A lysine stands near the middle of the binding site on the OsmC-like protein from Vibrio, a positive charge on a strand surface otherwise made largely of aliphatic and uncharged polar side chains. A nanobody directed at this surface was altered by one or two replacements at a time, and each variant was compared with the best design so far. All structures and effects on binding were computed, and none was tested by experiment.

Target sequence, possibly one domain of the protein: MSVSVKWQQGHQFKVTTGNQQDLAVDTDDQTAPCATDVLLSALGTSCTNEVIAQLNNHGVELVAVQAQLTYTLTEAQPRLFDSINLHYIIKGTGMTEVLVTRVLSSAIHECSHVSLMLTPAVNLTYSYHVVKLAA

Starting nanobody: QVQLVESGGGLVQAGGSLRLSCAASGYSLSNSVVGWFRQAPGKEREGVAAMNLGINKILYADSVKGRFTISRDKGKNTVYLQMDSLKPEDTATYYCAADEVTRGGRLVEHWGQGTQVTVSS

Co-folded model of the target and the binder:
């Protein structure tokens, strides 16, 4: 399995994955997401997939799950991610604060391969807002 | 500017029906999650139905399953709540809410002003 990164022009790249899926990347963030946004997207999707799986396994019915990722950078060059917060908005039924907290902690700190590759170099935190339908 | 306007509330006898509308302007609902919420006097606001318009996923609160139906009219940028077999405990102010992802990537939730539904016994 490989990933092909092909320079197009200027700061524009075409990425083709082993399953022939395409992704445009623009290192100047003008015409497509930049490389660090792609990294954040990989983290967000990996964690969220796990959040959805664990909530479903506990009988939660979901209508929406969204993660908003915000970050801080180190002061020294090259400026690296210092911390990343994953803010979840979760809409559905069957959730308690205890369950949601346990699922988010598990997904981010124990189960997501992308998050585990970034830790301990990057401090990962989470927050959430739950919108419940009445039981 | 984004606006949500509910309509279709009123007074109805138990067992009757009403259809609520939530019309959006200034924003396309096509990828939004739209929810119907209600609040009776002295009670917490509660969600009764939600539809993820991007994927057509629908959930209902247990207390309204089989009686309420959420639907959409894509051409009118409007979501509906059909309420059948109404009971006095359904009496409340009904609100619609819709989310928007802004240009900065932030999720913003918009609320309507509410419409009163009163079910007499």
């Amino acid at each position: 399995m490989s990933v092909s990164v092909k320079w197009q022009q200027g700061h524009q790249f075409k990425v083709t994955t082993g399953n022939q899926q395409d992704l445009a990347v623009d290192t100047d963030d003008q015409t497509a997401p930049c490389a660090t946004d792609v990294l954040l997207s990989a983290l967000g999707t990996s964690c969220t997939n796990e959040v959805i799986a664990q909530l479903n396994n506990h009988g939660v019915e979901l209508v929406a799950v969204q993660a908003q990722l915000t970050y801080t950078l180190t002061e020294a060059q090259p400026r690296l991610f210092d911390s990343i917060n994953l803010h979840y908005i979760i809409k559905g039924t069957g959730m308690t604060e205890v369950l949601v907290t346990r699922v988010l902690s598990s997904a981010i700190h124990e189960c997501s391969h992308v998050s585990l590759m970034l830790t301990p170099a990057v401090n990962l935190t989470y927050s959430y807002h739950v919108v419940k339908l009445a039981a | 500017q984004v606006q949500l306007v509910e309509s279709g509330g009123g007074l109805v006898q138990a067992g009757g029906s009403l259809r609520l509308s939530c019309a959006a302007s200034g924003y396309s609902l096509s990828n939004s999650v739209v929810g119907w919420f209600r609040q009776a006097p002295g009670k917490e606001r509660e969600g009764v139905a939600a539809m993820n318009l991007g994927i057509n996923k629908i959930l209902y609160a247990d207390s309204v399953k089989g009686r309420f139906t959420i639907s959409r009219d894509k051409g009118k940028n409007t979501v509906y709540l059909q309420m059948d077999s109404l009971k006095p405990e359904d009496t409340a102010t009904y609100y619609c809410a819709a989310d928007e992802v802004t240009r900065g990537g932030r999720l913003v939730e918009h609320w309507g002003q509410g419409t009163q539904v009163t079910v007499s016994s």

Residues were numbered sequentially along each chain, without an antibody numbering scheme. In the starting model, the target's central Lys91 met Val33 of the nanobody's CDR1 and Asp99 of its CDR3. CDR2 lay over the target strand around Val63, while framework residues met the target's terminal Ala134 and Ala135.

The first variant had glutamine in place of Val101, a CDR3 residue that only grazed the target's Gln66. Predicted affinity rose, and the replacement was kept. Gln101 formed a hydrogen bond to Gln66, probably because its longer side chain offered an amide to a polar partner that valine could not satisfy. In CDR2, Lys57 gained a hydrogen bond to the backbone of target Leu62, and Leu59 lost touch with target Gly92.

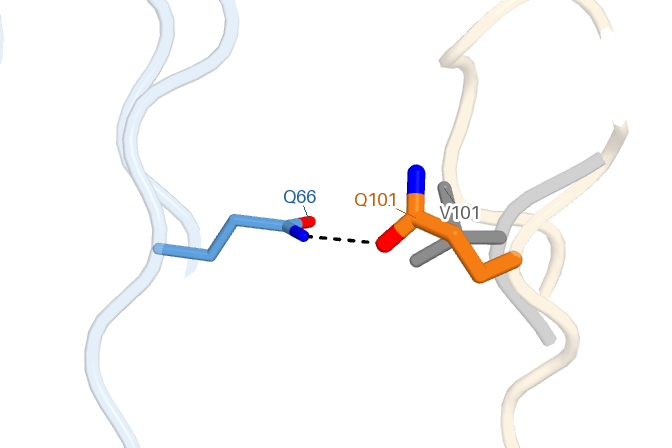
Glutamine (orange) in place of Val101 (gray), with the target's Gln66 (blue). These views use one predicted model apiece and draw its polar contacts as dashes; the description keeps to bonds found in a majority of the models.

Next came phenylalanine in place of Asp99, the CDR3 residue that formed a salt bridge with the target's Lys91. The modelled interface improved, and this variant became the best design so far. The ring rested against Lys91, Val131 and Leu133 of the target, and the nanobody's Val33 now reached Val63 and Leu133, although Gly47 and Lys57 lost hydrogen bonds to the target backbone. A lysine has a long hydrocarbon stem, and covering it together with its nonpolar neighbors was apparently worth more than pairing with its charge from this position.

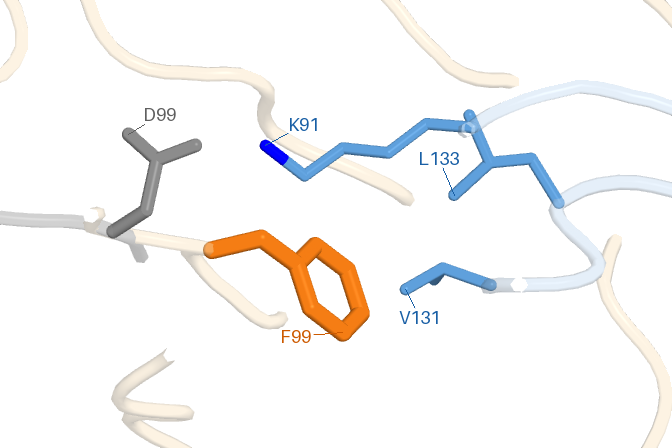
Phenylalanine in place of Asp99, with the target's Lys91, Val131 and Leu133.

Proline was then put in place of Gly104, which lay in CDR3 at the fringe of the target's Gln68. The predicted effect was strongly negative, and glycine stayed. No reliable binding arrangement emerged, so no contacts could explain the result. Glycine permits backbone angles that proline forbids, and the loop may have needed that freedom.

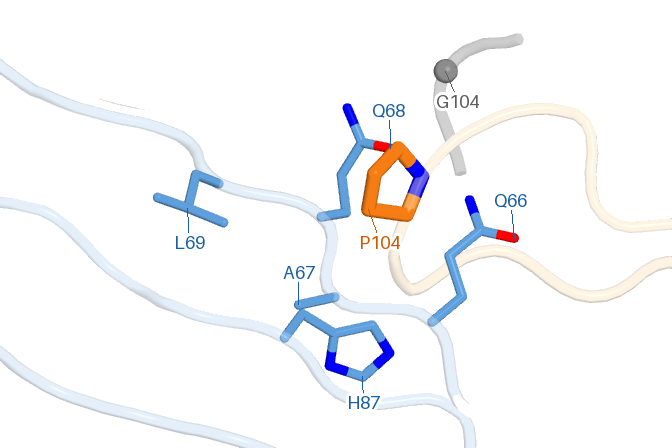
Proline in place of Gly104, laid onto the earlier design's pose, with the target strand from Gln66 to Leu69 and His87.

In CDR1, threonine was tried in place of Ser28, which had no persistent contact with the target. Predicted affinity was essentially unchanged, and the replacement was not adopted. Threonine also stayed clear of the target, leaving its extra methyl group little to contribute.

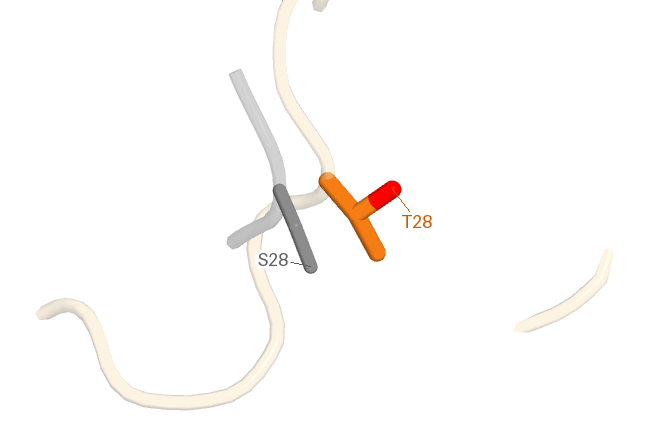
Threonine in place of Ser28, with no target residue near enough to be drawn.

Another variant combined leucine in place of Ala50 with alanine in place of Gln101. Ala50, in CDR2, touched the target's Leu133, while Gln101 by now lay against Ile89 and hydrogen-bonded to both Gln66 and Lys91. This design was expected to be a much weaker binder and was set aside. Leu50 reached Val63, Val131 and Leu133, but the nanobody's Val33 lost its hold on Val63 and Leu133, and Ala101 made only glancing contact with Gln66. Crowding by the leucine, loss of the glutamine's hydrogen bonds, or both could have been responsible.

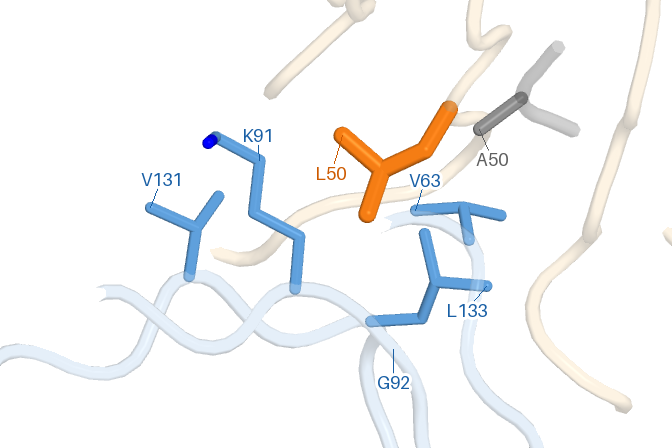
Leucine in place of Ala50, with the target's Val63, Lys91, Gly92, Val131 and Leu133.

Aspartate was tested in place of Asn52, a CDR2 residue whose side chain hydrogen-bonded to the backbone of the target's Val63. The modelled interface deteriorated sharply, so asparagine was retained. The variant could not be placed on the target with any certainty. Aspartate has nearly the same shape but cannot donate a hydrogen bond, and if the partner was a backbone carbonyl, it would have exchanged a bond for repulsion.

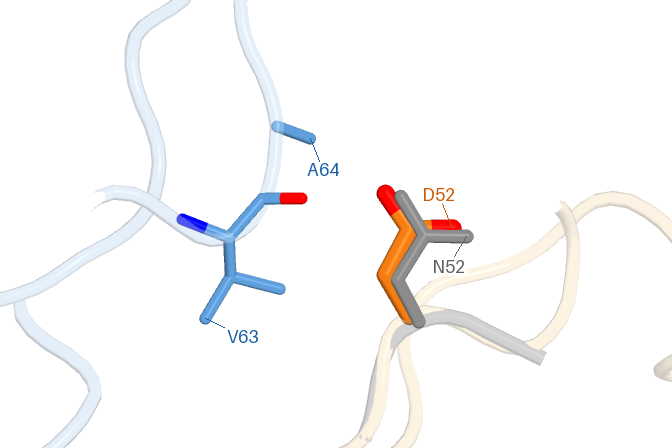
Aspartate in place of Asn52, laid onto the earlier design's pose, with the target's Val63 and Ala64.

Two CDR3 replacements followed together, asparagine in place of Gly105 and aspartate in place of Leu107. The glycine had skimmed the target's Gln66, Gln68 and Ile89, and the leucine had rested on Ile89 and His129. The pair was expected to help, and both were carried forward. Asn105 lay against target His87 and hydrogen-bonded to it through its own backbone, while Asp107 formed a salt bridge with Lys91. The nanobody's Arg106 settled against His129, and Gln101 gave up its contacts with Ile89 and Lys91. Plausibly the lysine now had a partner for its charge as well as a ring beside its stem, though this variant could not apportion the gain between the two replacements.

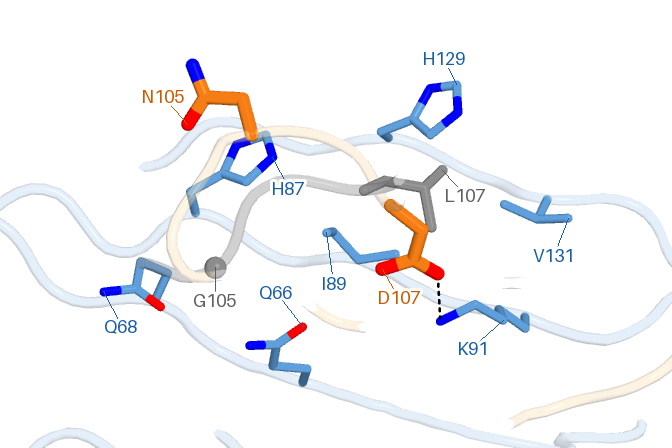
Asparagine in place of Gly105 and aspartate in place of Leu107, with target residues including His87, Ile89, Lys91 and His129.

Tyrosine was then tried in place of Asn105, the residue adjoining target His87. The predicted effect was negligible, and asparagine remained. Tyr105 kept the contact and the backbone hydrogen bond, and the nanobody's Arg106 added a hydrogen bond to His129 without evident benefit. A bond made by the main chain was presumably little affected by the larger side chain.

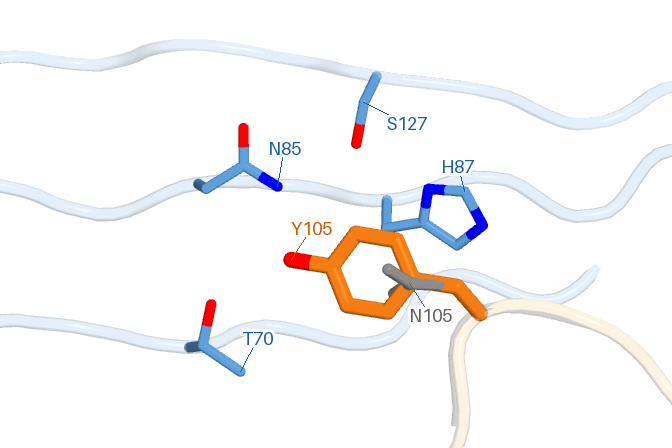
Tyrosine in place of Asn105, with the target's Thr70, Asn85, His87 and Ser127.

The next variant carried alanine in place of Asn105 and glutamate in place of Asp107, altering the partners of the target's His87 and Lys91, respectively. Predicted affinity fell, and neither replacement was kept. Glu107 preserved the salt bridge and touched Ile89, whereas Ala105 still met His87 but no longer hydrogen-bonded to it. Also lost were the contact of Arg106 with His129 and a salt bridge between framework Lys65 and target Glu61. The longer acid may have displaced the loop, but the alanine could equally have contributed.

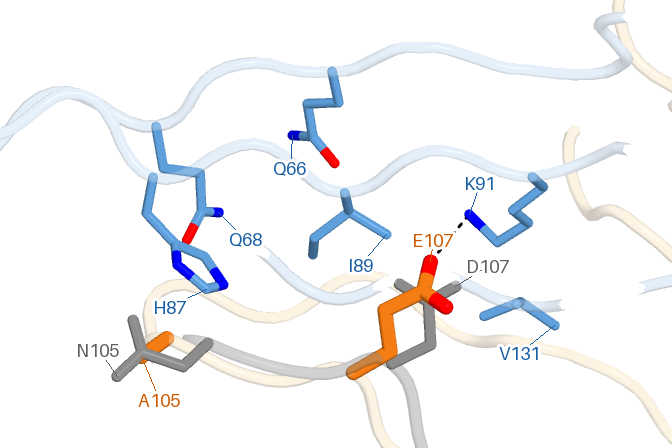
Alanine in place of Asn105 and glutamate in place of Asp107, with target residues including His87, Ile89 and Lys91.

Leucine in place of Asn105 set a nonpolar side chain of similar size where the amide had touched His87. The modelled interface was neither better nor worse, and the best design so far stood. Leu105 reproduced both the contact and the backbone hydrogen bond, suggesting that the amide itself was dispensable.

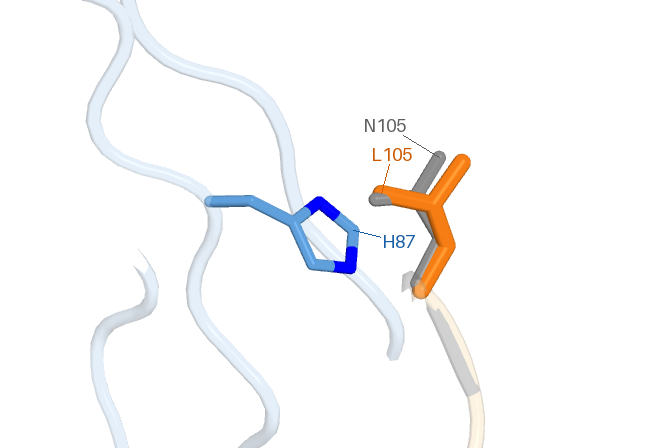
Leucine in place of Asn105, with the target's His87.

Lysine in place of Arg103 was then combined with serine in place of Asn105. Arg103, also in CDR3, only brushed the target's Gln68, while Asn105 was bonded to His87. This variant was expected to bind about as well as its parent and was not taken further. Lys103 remained peripheral, and Ser105 kept both interactions with His87, so even a small side chain seemed compatible with that arrangement.

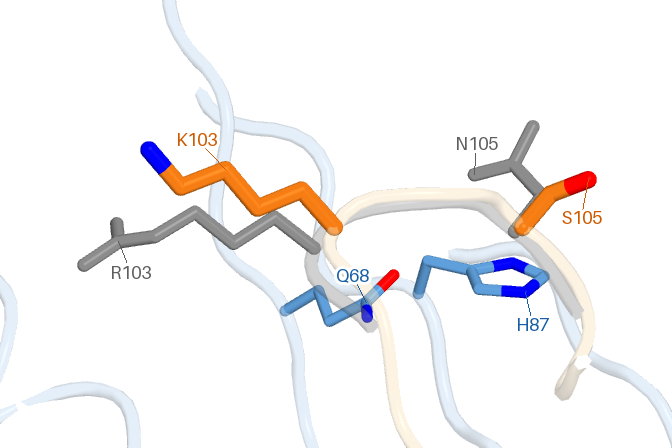
Lysine in place of Arg103 and serine in place of Asn105, with the target's Gln68 and His87.

Back in CDR2, tyrosine was put in place of Asn52, which lay against the target's Val63 and hydrogen-bonded to its backbone. Predicted affinity dropped steeply, and the replacement was discarded. As with aspartate, modelling gave no dependable complex. The ring was probably too large for a position so close to the strand, and the two results together suggested a need for a compact, neutral hydrogen-bond donor.

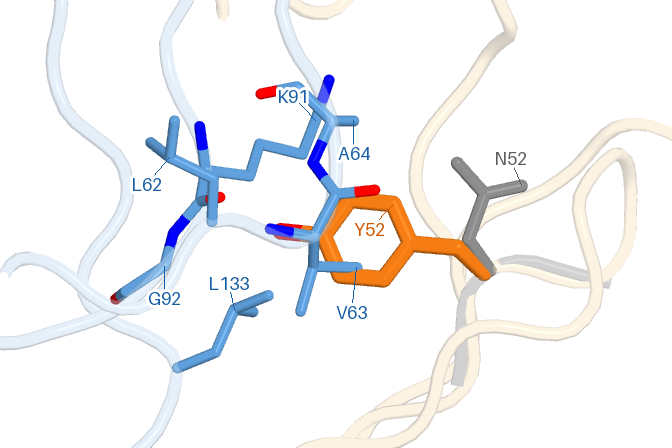
Tyrosine in place of Asn52, laid onto the earlier design's pose, with target residues including Leu62, Val63 and Ala64.

Phenylalanine was also tried in place of Asp107, the salt-bridge partner of the target's Lys91. This replacement was expected to hurt considerably, and aspartate stayed. Phe107 touched Ile89, His129 and Val131, but the salt bridge was gone, as were the nanobody's hydrogen bond to His87, the contact of Arg106 with His129 and the pairing of Lys65 with Glu61. The same exchange that had been favorable at position 99 here seemed to leave the lysine's charge unpaired and to disturb the loop.

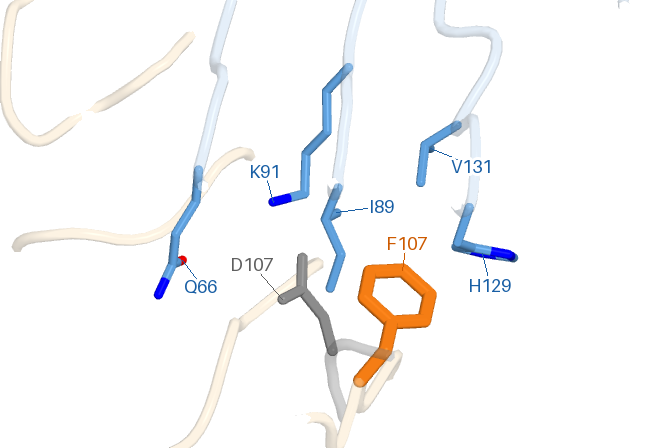
Phenylalanine in place of Asp107, with the target's Gln66, Ile89, Lys91, His129 and Val131.

A further variant had alanine in place of Arg103, at the margin of target Gln68, and asparagine in place of Asp107, opposite Lys91. The predicted effect was negative, and both were dropped. Ala103 made no lasting contact. Asn107 met and hydrogen-bonded to His129, with no salt bridge to Lys91, and Arg106 lost its contact with that histidine. The missing negative charge was the likelier cause, although an effect of removing the arginine could not be excluded.

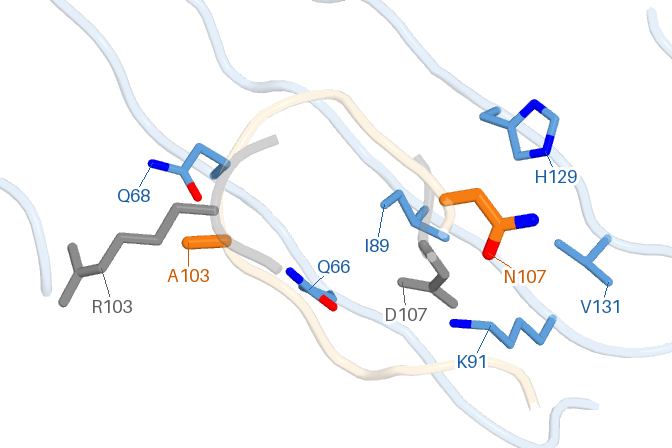
Alanine in place of Arg103 and asparagine in place of Asp107, with target residues including Gln68, Lys91 and His129.

Tyrosine was examined in place of Phe99, whose ring covered the target's Lys91, Val131 and Leu133. Predicted affinity held steady, and phenylalanine was retained. Tyr99 met the same residues, implying that the ring supplied the useful contact and the hydroxyl added little.

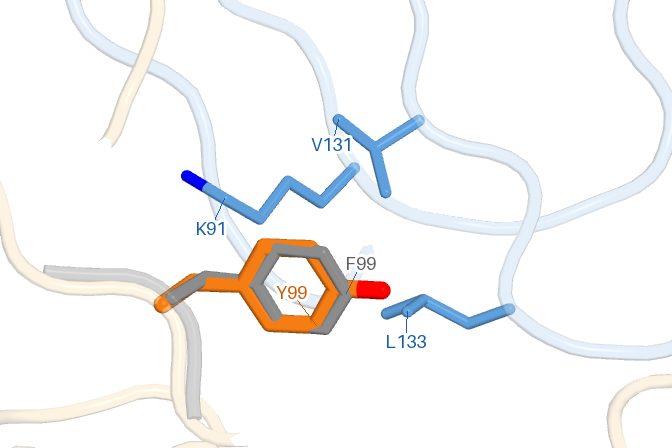
Tyrosine in place of Phe99, with the target's Lys91, Val131 and Leu133.

The best design overall carried Phe99, Gln101, Asn105 and Asp107, all in CDR3. Its interface was modelled with confidence, and it was expected to be a much stronger binder than the starting nanobody.

Its sequence: QVQLVESGGGLVQAGGSLRLSCAASGYSLSNSVVGWFRQAPGKEREGVAAMNLGINKILYADSVKGRFTISRDKGKNTVYLQMDSLKPEDTATYYCAAFEQTRGNRDVEHWGQGTQVTVSS

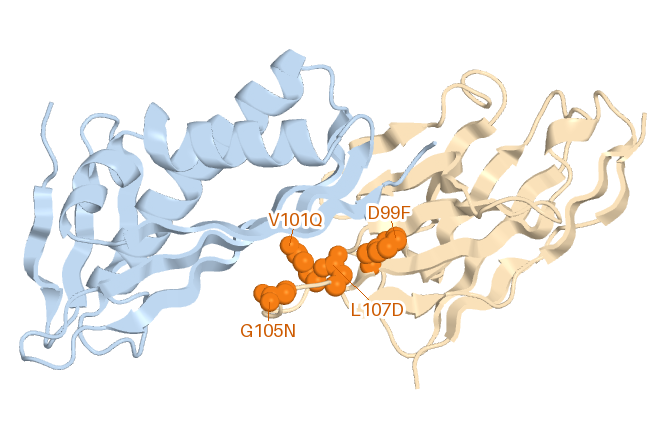
The final complex, with the target in pale blue, the nanobody in pale orange and the side chains that differ from the start as orange spheres.

Taken together, the predictions favored a binder that engaged the target's Lys91 in two ways, with an aromatic ring at position 99 covering it along with Val131 and Leu133, and an aspartate at 107 pairing with its charge. They also favored glutamine at 101 for Gln66 and asparagine at 52 for the backbone of Val63. At 105, the backbone hydrogen bond to His87 appeared to matter more than the side chain, since asparagine, tyrosine, leucine and serine all served. Conservative replacements at 28 and 103 made little difference. The predictions argued against proline at 104, aspartate or tyrosine at 52, and phenylalanine at 107. Leucine at 50 with alanine at 101, glutamate at 107 with alanine at 105, and asparagine at 107 with alanine at 103 were also disfavored, though only as pairs.